Q: A leucine sits amid the charged side chains of a helix in the bacterial copper chaperone CopZ. How does this antibody Fv meet that surface?

CopZ: MEKTFTVKGMTCMNCANHVKEALLKVDGVTSAKVDLEQKKATIEADSTVSDKALKDAVSDAGYKAKFGFFK

Starting Fv: VH: EVQLVESGGGLIQPGGSLRLSCSASEFAGEGVQDTWVRQAPGKGLEWVSIIKQLSVTFYADSVKGRFSISRDDSRNTLYLQMNSLRAEDTAVYYCARSDIRRNGLPGGAAFDIWGQGTMVTVSS VL: QSALTQPPSASGSPGQSVTISCTGTRSDIGGGRFVSWYQQHPGKAPKLIISENSKRPSGVPARFSGSKSGNRASLTVSGLQTEDEADYYCSSRTDKPNHYVFGTGTKVTVL

Predicted starting complex, target first:
């Protein structure tokens, strides 16, 4: 499955790379793309990966993920 | 079709080091995960290590701290640096790839492309 | 990190069905993780035959099918043929992120 969500708090390419690395460490995530300008992350993952796992990984890296109601 | 070819196996004494190579016929794009899996003579398969995008790496407990996986995109080559080798590291070492474009399945939990293996023997 | 448990051997005559079990724990299969199956002929590399519990990659014959319930997965080879004589391994991720485990292996013999 593919999932796109907003990531707040990224200010430079190093921040975007930290978020990308954190997402790649989530069990079941196979690829990640992070767009610094649009503040969006897109991941490819199997169906076992939850929004909570993605949100927690981004939070542990020092940033904030927004899913669902925020578009 | 992607082909993987391992090399660098051989006979080494305990405590020695070897670097295995795995040449790929295609570039490792995004969503490609490469792994090493070993098989001791007459035994089953044992996962060794995996590398993802941005050189995000993970290791089996039995090799952590001794083995290092890496990937050189300019040469389409996966490596396994093996240090402090022990007799129990004796095995055929396979490289394998998970490529979503080939299997049509997201998640990359399955390795659909395998090399033919290279033999590492650790003996006095 | 214990290997997934498989019977050491299974056998059948041509045309029959053989089913191989793969039993894990809550630390792997029982934790809702996907199971993959690999076929390995003597002297050859493993070949993926089932992913995501029951999905067959392109080129894998329809006589191979997989299923999973709880901490147990099964591979069934129906319409057994002589070329199906091989070792079969299941595999899953574990509760350590991005760690993998294989089953103990099953030698299938075609009588």
């Amino acid at each position: 499955m593919e999932k796109t969500f907003t990531v707040k708090g990224m200010t430079c390419m190093n921040c975007a790379n930290h978020v990308k690395e954190a997402l790649l460490k989530v069990d079941g995530v196979t690829s990640a793309k992070v767009d610094l300008e649009q503040k969006k992350a897109t991941i490819e993952a199997d169906s076992t990966v939850s929004d909570k796992a993605l949100k927690d990984a981004v939070s542990d890296a020092g940033y904030k993920a927004k899913f669902g109601f925020f578009k | 079709e992607v082909q993987l070819v391992e090399s660098g196996g051989g006979l080494i004494q305990p405590g020695g080091s070897l670097r295995l190579s795995c040449s790929a016929s295609e570039f490792a794009g995004e969503g490609v995960q490469d792994t090493w899996v070993r098989q001791a003579p007459g035994k089953g398969l044992e996962w060794v290590s995996i590398i993802k995008q941005l050189s995000v790496t993970f290791y089996a407990d039995s090799v952590k701290g001794r083995f290092s996986i890496s990937r050189d995109d300019s040469r389409n080559t996966l490596y396994l640096q093996m240090n402090s080798l022990r007799a129990e590291d004796t095995a055929v070492y396979y490289c394998a790839r998970s490529d979503i474009r080939r299997n049509g399945l997201p998640g990359g939990a399955a390795f659909d492309i395998w090399g033919q293996g290279t033999m590492v023997t650790v003996s006095s | 990190q214990s290997a997934l448990t498989q019977p050491p051997s299974a056998s059948g005559s041509p045309g029959q069905s053989v089913t191989i079990s793969c039993t894990g724990t809550r630390s792997d299969i029982g934790g809702g993780r996907f199971v993959s199956w690999y076929q390995q002929h003597p002297g050859k590399a493993p070949k993926l035959i089932i992913s995501e519990n029951s999905k067959r990659p392109s080129g894998v014959p329809a006589r191979f099918s997989g299923s999973k319930s709880g901490n147990r997965a099964s591979l069934t080879v129906s319409g057994l043929q002589t070329e199906d004589e091989a070792d079969y391994y299941c595999s899953s991720r574990t509760d350590k992120p991005n760690h993998y485990v294989f089953g103990t292996g099953t030698k299938v013999t075609v009588l």

A: That leucine is target L24, numbering sequentially along each chain. VH Q53, L54 and V56 lie against it, and VH K52 hydrogen-bonds to its backbone. Elsewhere, VH E30 forms a salt bridge with target K33, while VL F34, R93 and N98 meet the target loops carrying D27 and D46. All structures and effects on binding here are computed, not measured, and reflect how a structure prediction model judges the interface.

Q: What does VH P106S do?

A: It is predicted to be neutral, so the starting design remains the incumbent, the best so far. Proline only grazes target M1, A45 and D46, and serine makes no lasting contact, so there is probably little to lose.

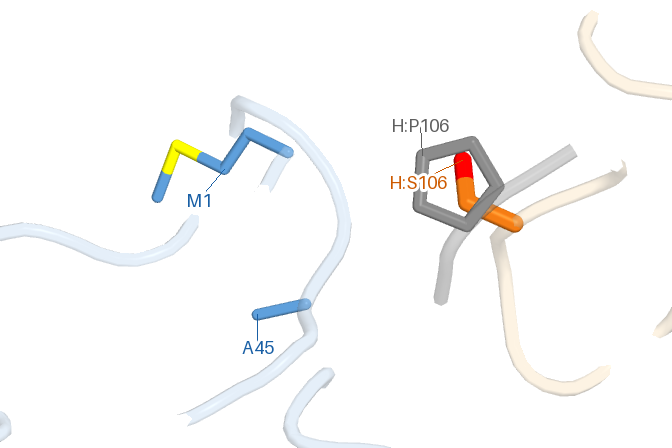
VH P106S near target M1 and A45, with the old side chain gray, the new one orange and target residues blue. Throughout, dashed lines are the polar contacts of just the one model drawn; some don't hold up in repeat predictions, and the text doesn't count them.

Q: And VH G29S + VL F34L?

A: This candidate is a better predicted binder and becomes the incumbent. VL F34 rests against target D46, and leucine reaches T48 as well. VH position 29 has no stable contact either way, but neither substitution can be credited separately.

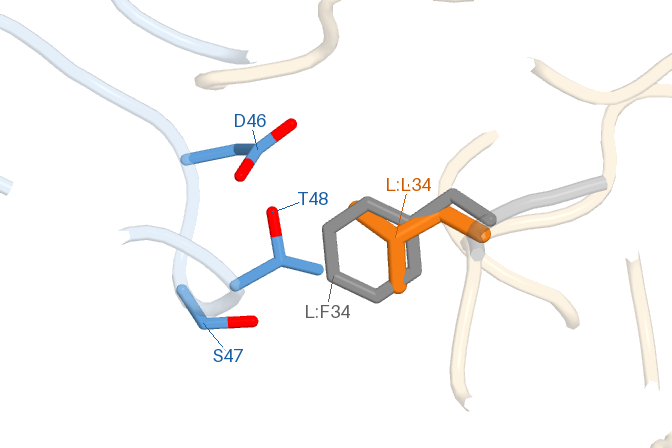
VL F34L beside target D46, S47 and T48.

Q: How does VH I100N + VL P97H fare?

A: It comes out far behind in the prediction. Beforehand, VH I100 just brushes target T30 and E44, as VL P97 does target K25 and D27. The candidate cannot be placed reliably on CopZ, and such faint contacts do not explain why.

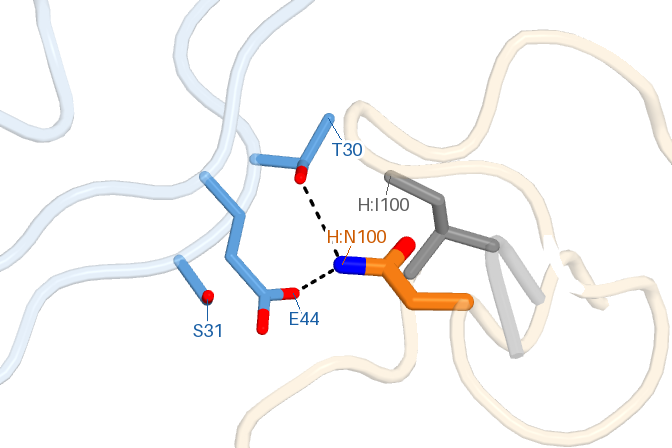
VH I100N with target T30, S31 and E44.

Q: What about VL L34F + R93N?

A: The pair is expected to hurt badly. VL R93 forms salt bridges with target D27 and D46 and a hydrogen bond to T48, whereas the candidate has no dependable binding mode. VL L34F merely restores the starting residue, so suspicion falls mainly on asparagine, which is short and uncharged.

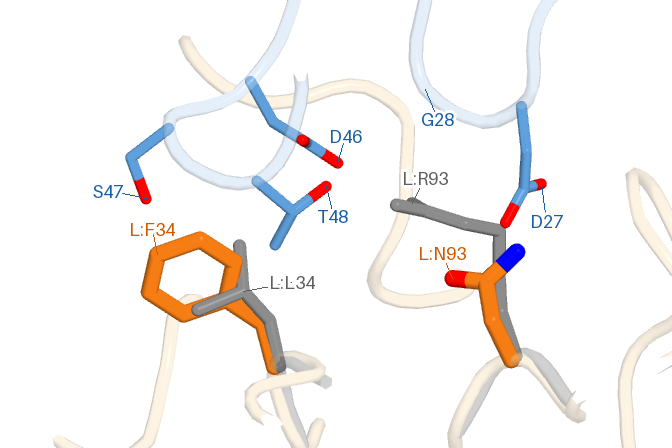
VL R93N + L34F laid onto the earlier pose, near target D27, D46 and T48.

Q: What happens with VH G31P?

A: It is predicted to boost binding and is carried forward. Glycine hardly meets target T30 and S31, while proline settles against S31, and VL P97 now rests on target D27. Proline adds nonpolar surface and restricts the backbone, which may steady CDR-H1.

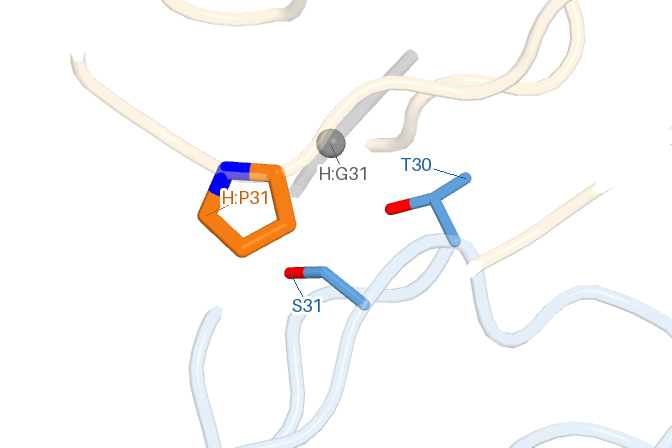
VH G31P beside target T30 and S31.

Q: And VH G107N + VL R93Y?

A: This is a much poorer predicted binder, with no trustworthy placement. VH G107 only skims target M1, A45 and D46. Tyrosine cannot reproduce the salt bridges of VL R93, a plausible cause, though losing a flexible glycine could contribute.

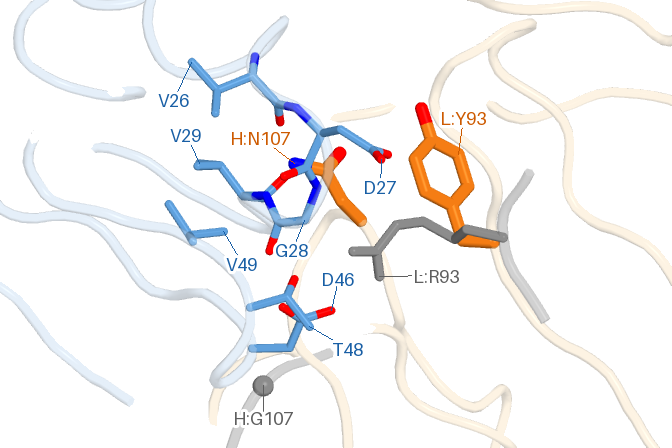
VL R93Y + VH G107N laid onto the earlier pose, with target D27, D46 and T48.

Q: Where does VH A28P + R101K land?

A: It comes out ahead in the prediction, and both substitutions join the incumbent. Neither position holds a steady contact before or after. VL N98 gains a hydrogen bond to the target G28 backbone, while VH F58 eases away from target K25, so any benefit seems indirect.

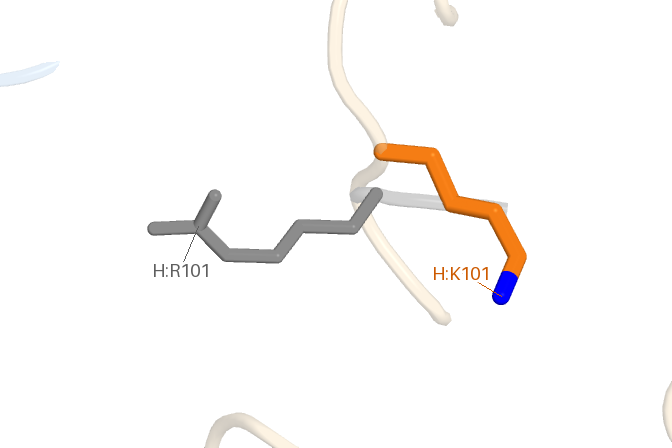
VH R101K, with no target residue close enough to draw.

Q: What does VH V56M do?

A: It is predicted to be strongly deleterious. Valine lies against target L24, but with methionine the Fv adopts a different pose, where this residue meets target G62 and K64. The longer side chain may not fit against the helix.

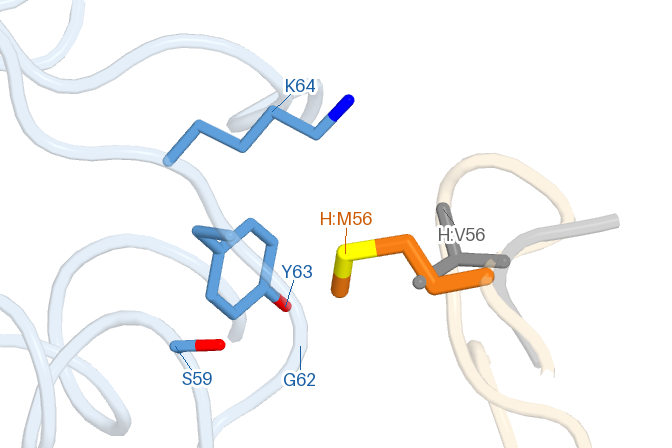
VH V56M near target G62 and K64, with the old binder laid onto the new pose.

Q: How about VL L34D + R93Y?

A: Predicted binding falls sharply, and no convincing complex emerges. VL L34 and R93 both contact target D46 and T48 in the incumbent. Removing a positive charge while adding a negative one probably suits this acidic patch poorly.

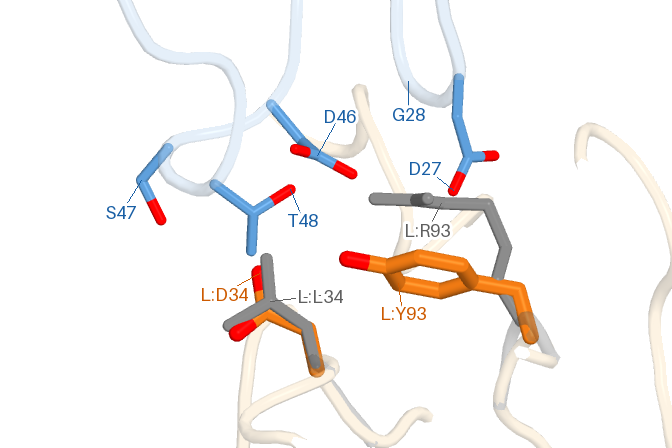
VL R93Y + L34D laid onto the earlier pose, near target D27, D46 and T48.

Q: And VL L34I?

A: The prediction is essentially unchanged, so leucine stays. Isoleucine keeps the contact with target D46 but loses T48, suggesting that touching T48 from here matters little.

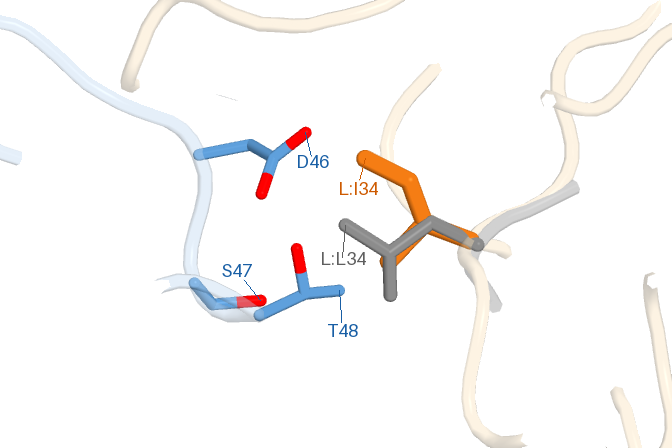
VL L34I beside target D46, S47 and T48.

Q: What comes of VH L54F + VL R93S?

A: It is predicted to diminish binding greatly, leaving the pose uncertain. VH L54 nestles against target K20, E21 and L24, where an aromatic ring might crowd the helix. Serine also lacks the reach and charge of VL R93, so either substitution could be responsible.

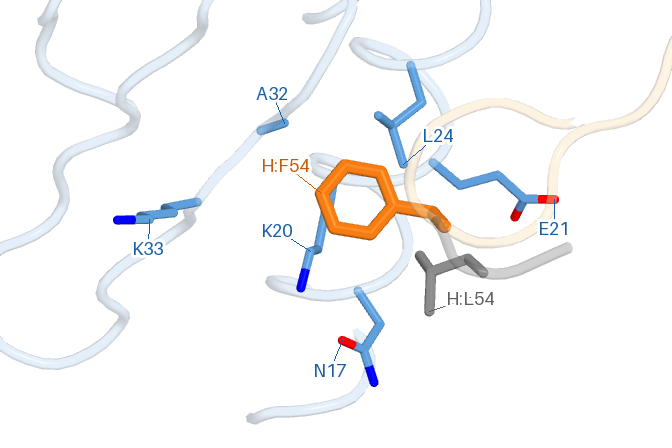
VH L54F laid onto the earlier pose, near target K20, E21 and L24.

Q: What about VH Q53N + I100N?

A: This candidate falls far behind in the prediction. VH N53 keeps target L24 and the hydrogen bond to the A32 backbone but loses S31, and VH N100 loses target T30. VH P31 also leaves target S31, VH L54 leaves target K20 and E21, and VH E30 nears the like-charged target E2. Although VH V56 picks up target E21 and K25, the overall fit appears to suffer.

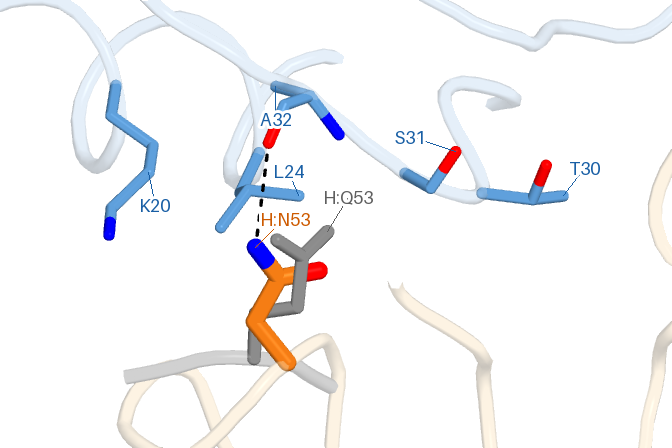
VH Q53N with target L24, S31 and A32.

Q: How does VH V56I + G107L compare?

A: It is a poorer predicted binder. Isoleucine extends the contact from target L24 to E21 and K25, and VH I100 gains target E44, while VH position 107 holds no contact either way. However, VH K52 stops resting on target L24, and VL N98 loses its bond to target G28. Added contacts need not mean a better fit.

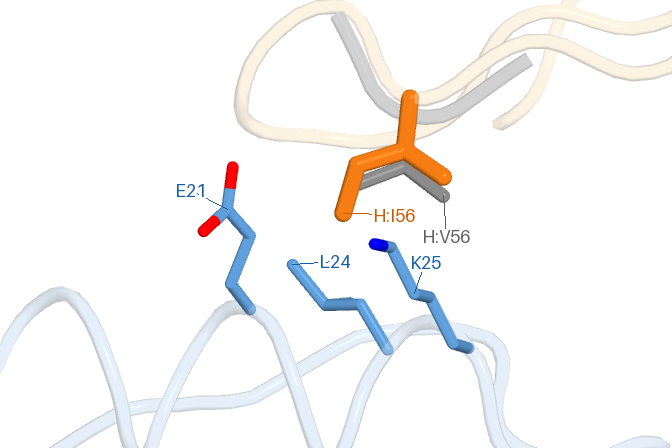
VH V56I against target E21, L24 and K25.

Q: And VL P97R + N98I?

A: The pair is expected to hurt severely, with no reliable pose. In the incumbent, VL P97 touches target D27, and VL N98 hydrogen-bonds to the backbone of target K25 and G28. An isoleucine side chain cannot make those bonds, and replacing proline may loosen CDR-L3.

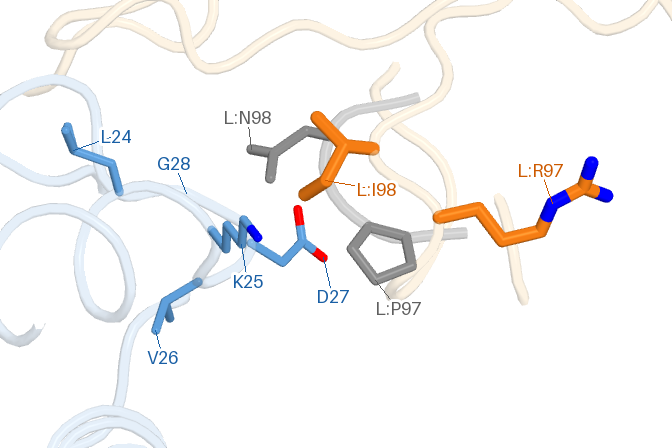
VL N98I + P97R near target K25, D27 and G28.

Q: What does VH F58W + VL N98S give?

A: A far poorer predicted binder. Tryptophan lies against target K25, which phenylalanine scarcely reaches. Serine keeps the backbone hydrogen bond to target D27 but loses those to K25 and G28. It may be too short, though the tryptophan could share the blame.

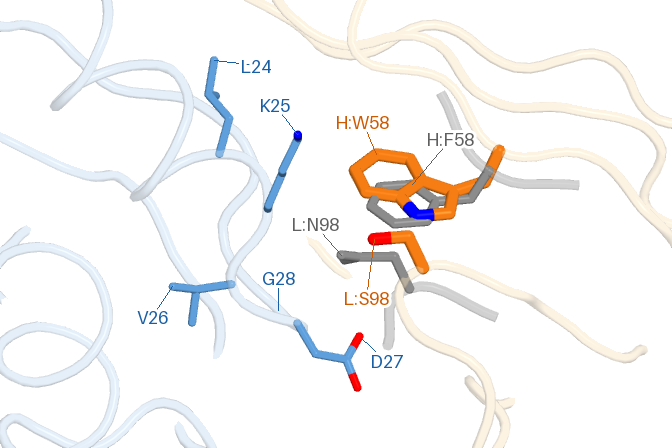
VL N98S + VH F58W near target K25, D27 and G28.

Q: How about VH L54V + VL P97Y?

A: It is predicted to be highly deleterious. Valine loses the leucine's contacts with target K20, E21 and L24, presumably for lack of reach. Tyrosine still meets target D27, and VL R33 gains a salt bridge there, but VL N98 loses its bond to target G28.

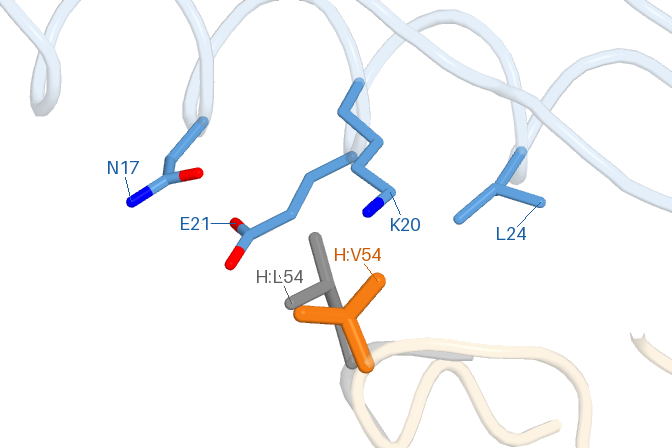
VH L54V with target K20, E21 and L24.

Q: And VH L54T + A109L?

A: It trails the incumbent by a wide margin in the prediction and has no well-defined placement. Threonine is shorter and more polar than leucine, so it may cover the target helix poorly. VH A109 has no steady contact, but extra bulk there could disturb CDR-H3.

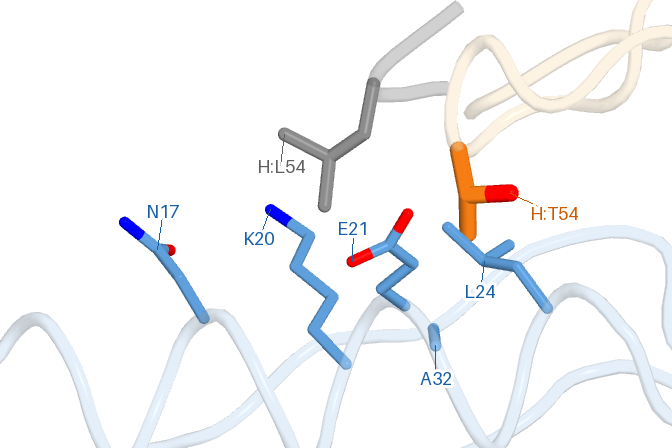
VH L54T laid onto the earlier pose, near target K20, E21 and L24.

Q: What happens with VH I100G + VL L34H?

A: It is predicted to be beneficial and becomes the incumbent. Histidine keeps the contacts with target D46 and T48 and adds a hydrogen bond to D46, while glycine gives up target T30. VL R93 now also lies against target G28 and D46, although VL E52 comes close to the like-charged D46. A hydrogen-bond donor plausibly suits that aspartate, but the glycine may contribute too.

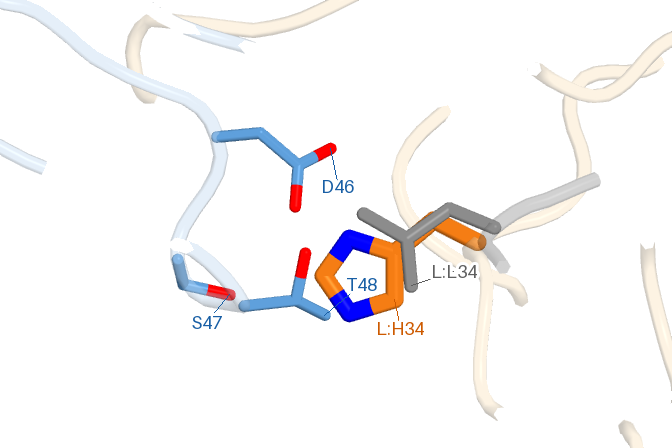
VL L34H beside target D46, S47 and T48.

Q: Which design is best overall?

A: That incumbent, a far better predicted binder than the start. It carries VH A28P + G29S + G31P + I100G + R101K and VL F34H. In its confidently modelled interface, VH K101 forms salt bridges with target E2 and E44, and the VH G108 backbone hydrogen-bonds to target T30.

Final Fv: VH: EVQLVESGGGLIQPGGSLRLSCSASEFPSEPVQDTWVRQAPGKGLEWVSIIKQLSVTFYADSVKGRFSISRDDSRNTLYLQMNSLRAEDTAVYYCARSDGKRNGLPGGAAFDIWGQGTMVTVSS VL: QSALTQPPSASGSPGQSVTISCTGTRSDIGGGRHVSWYQQHPGKAPKLIISENSKRPSGVPARFSGSKSGNRASLTVSGLQTEDEADYYCSSRTDKPNHYVFGTGTKVTVL

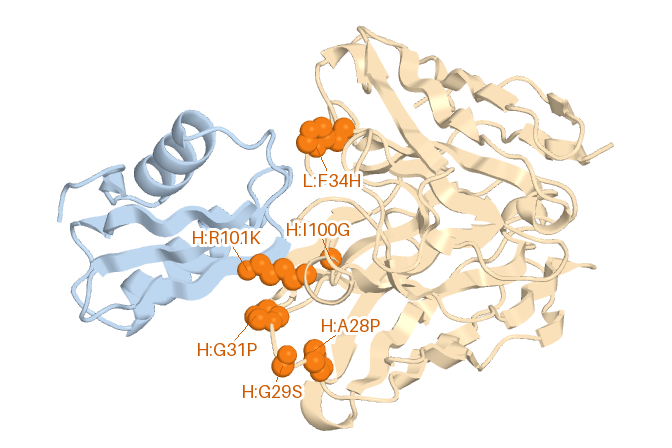
The final complex, with CopZ pale blue, the Fv pale orange and side chains that differ from the start as orange spheres.

Q: So what does this target want from a binder?

A: At the acidic loops carrying target D27 and D46, the predictions favor a long, positive arginine at VL 93, a hydrogen-bonding histidine at VL 34, and an asparagine at VL 98 to engage the target backbone. Around target L24 they favor moderately sized aliphatic residues, leucine at VH 54 and valine at VH 56, with VH K52 and Q53 bonding to the backbone. Proline suits VH 31, beside target S31.

They disfavor methionine at VH 56, and candidates that remove the charge of VL R93, replace VL N98 or resize VH L54. Those last lessons come from paired substitutions, so they rest on recurring patterns rather than isolated effects.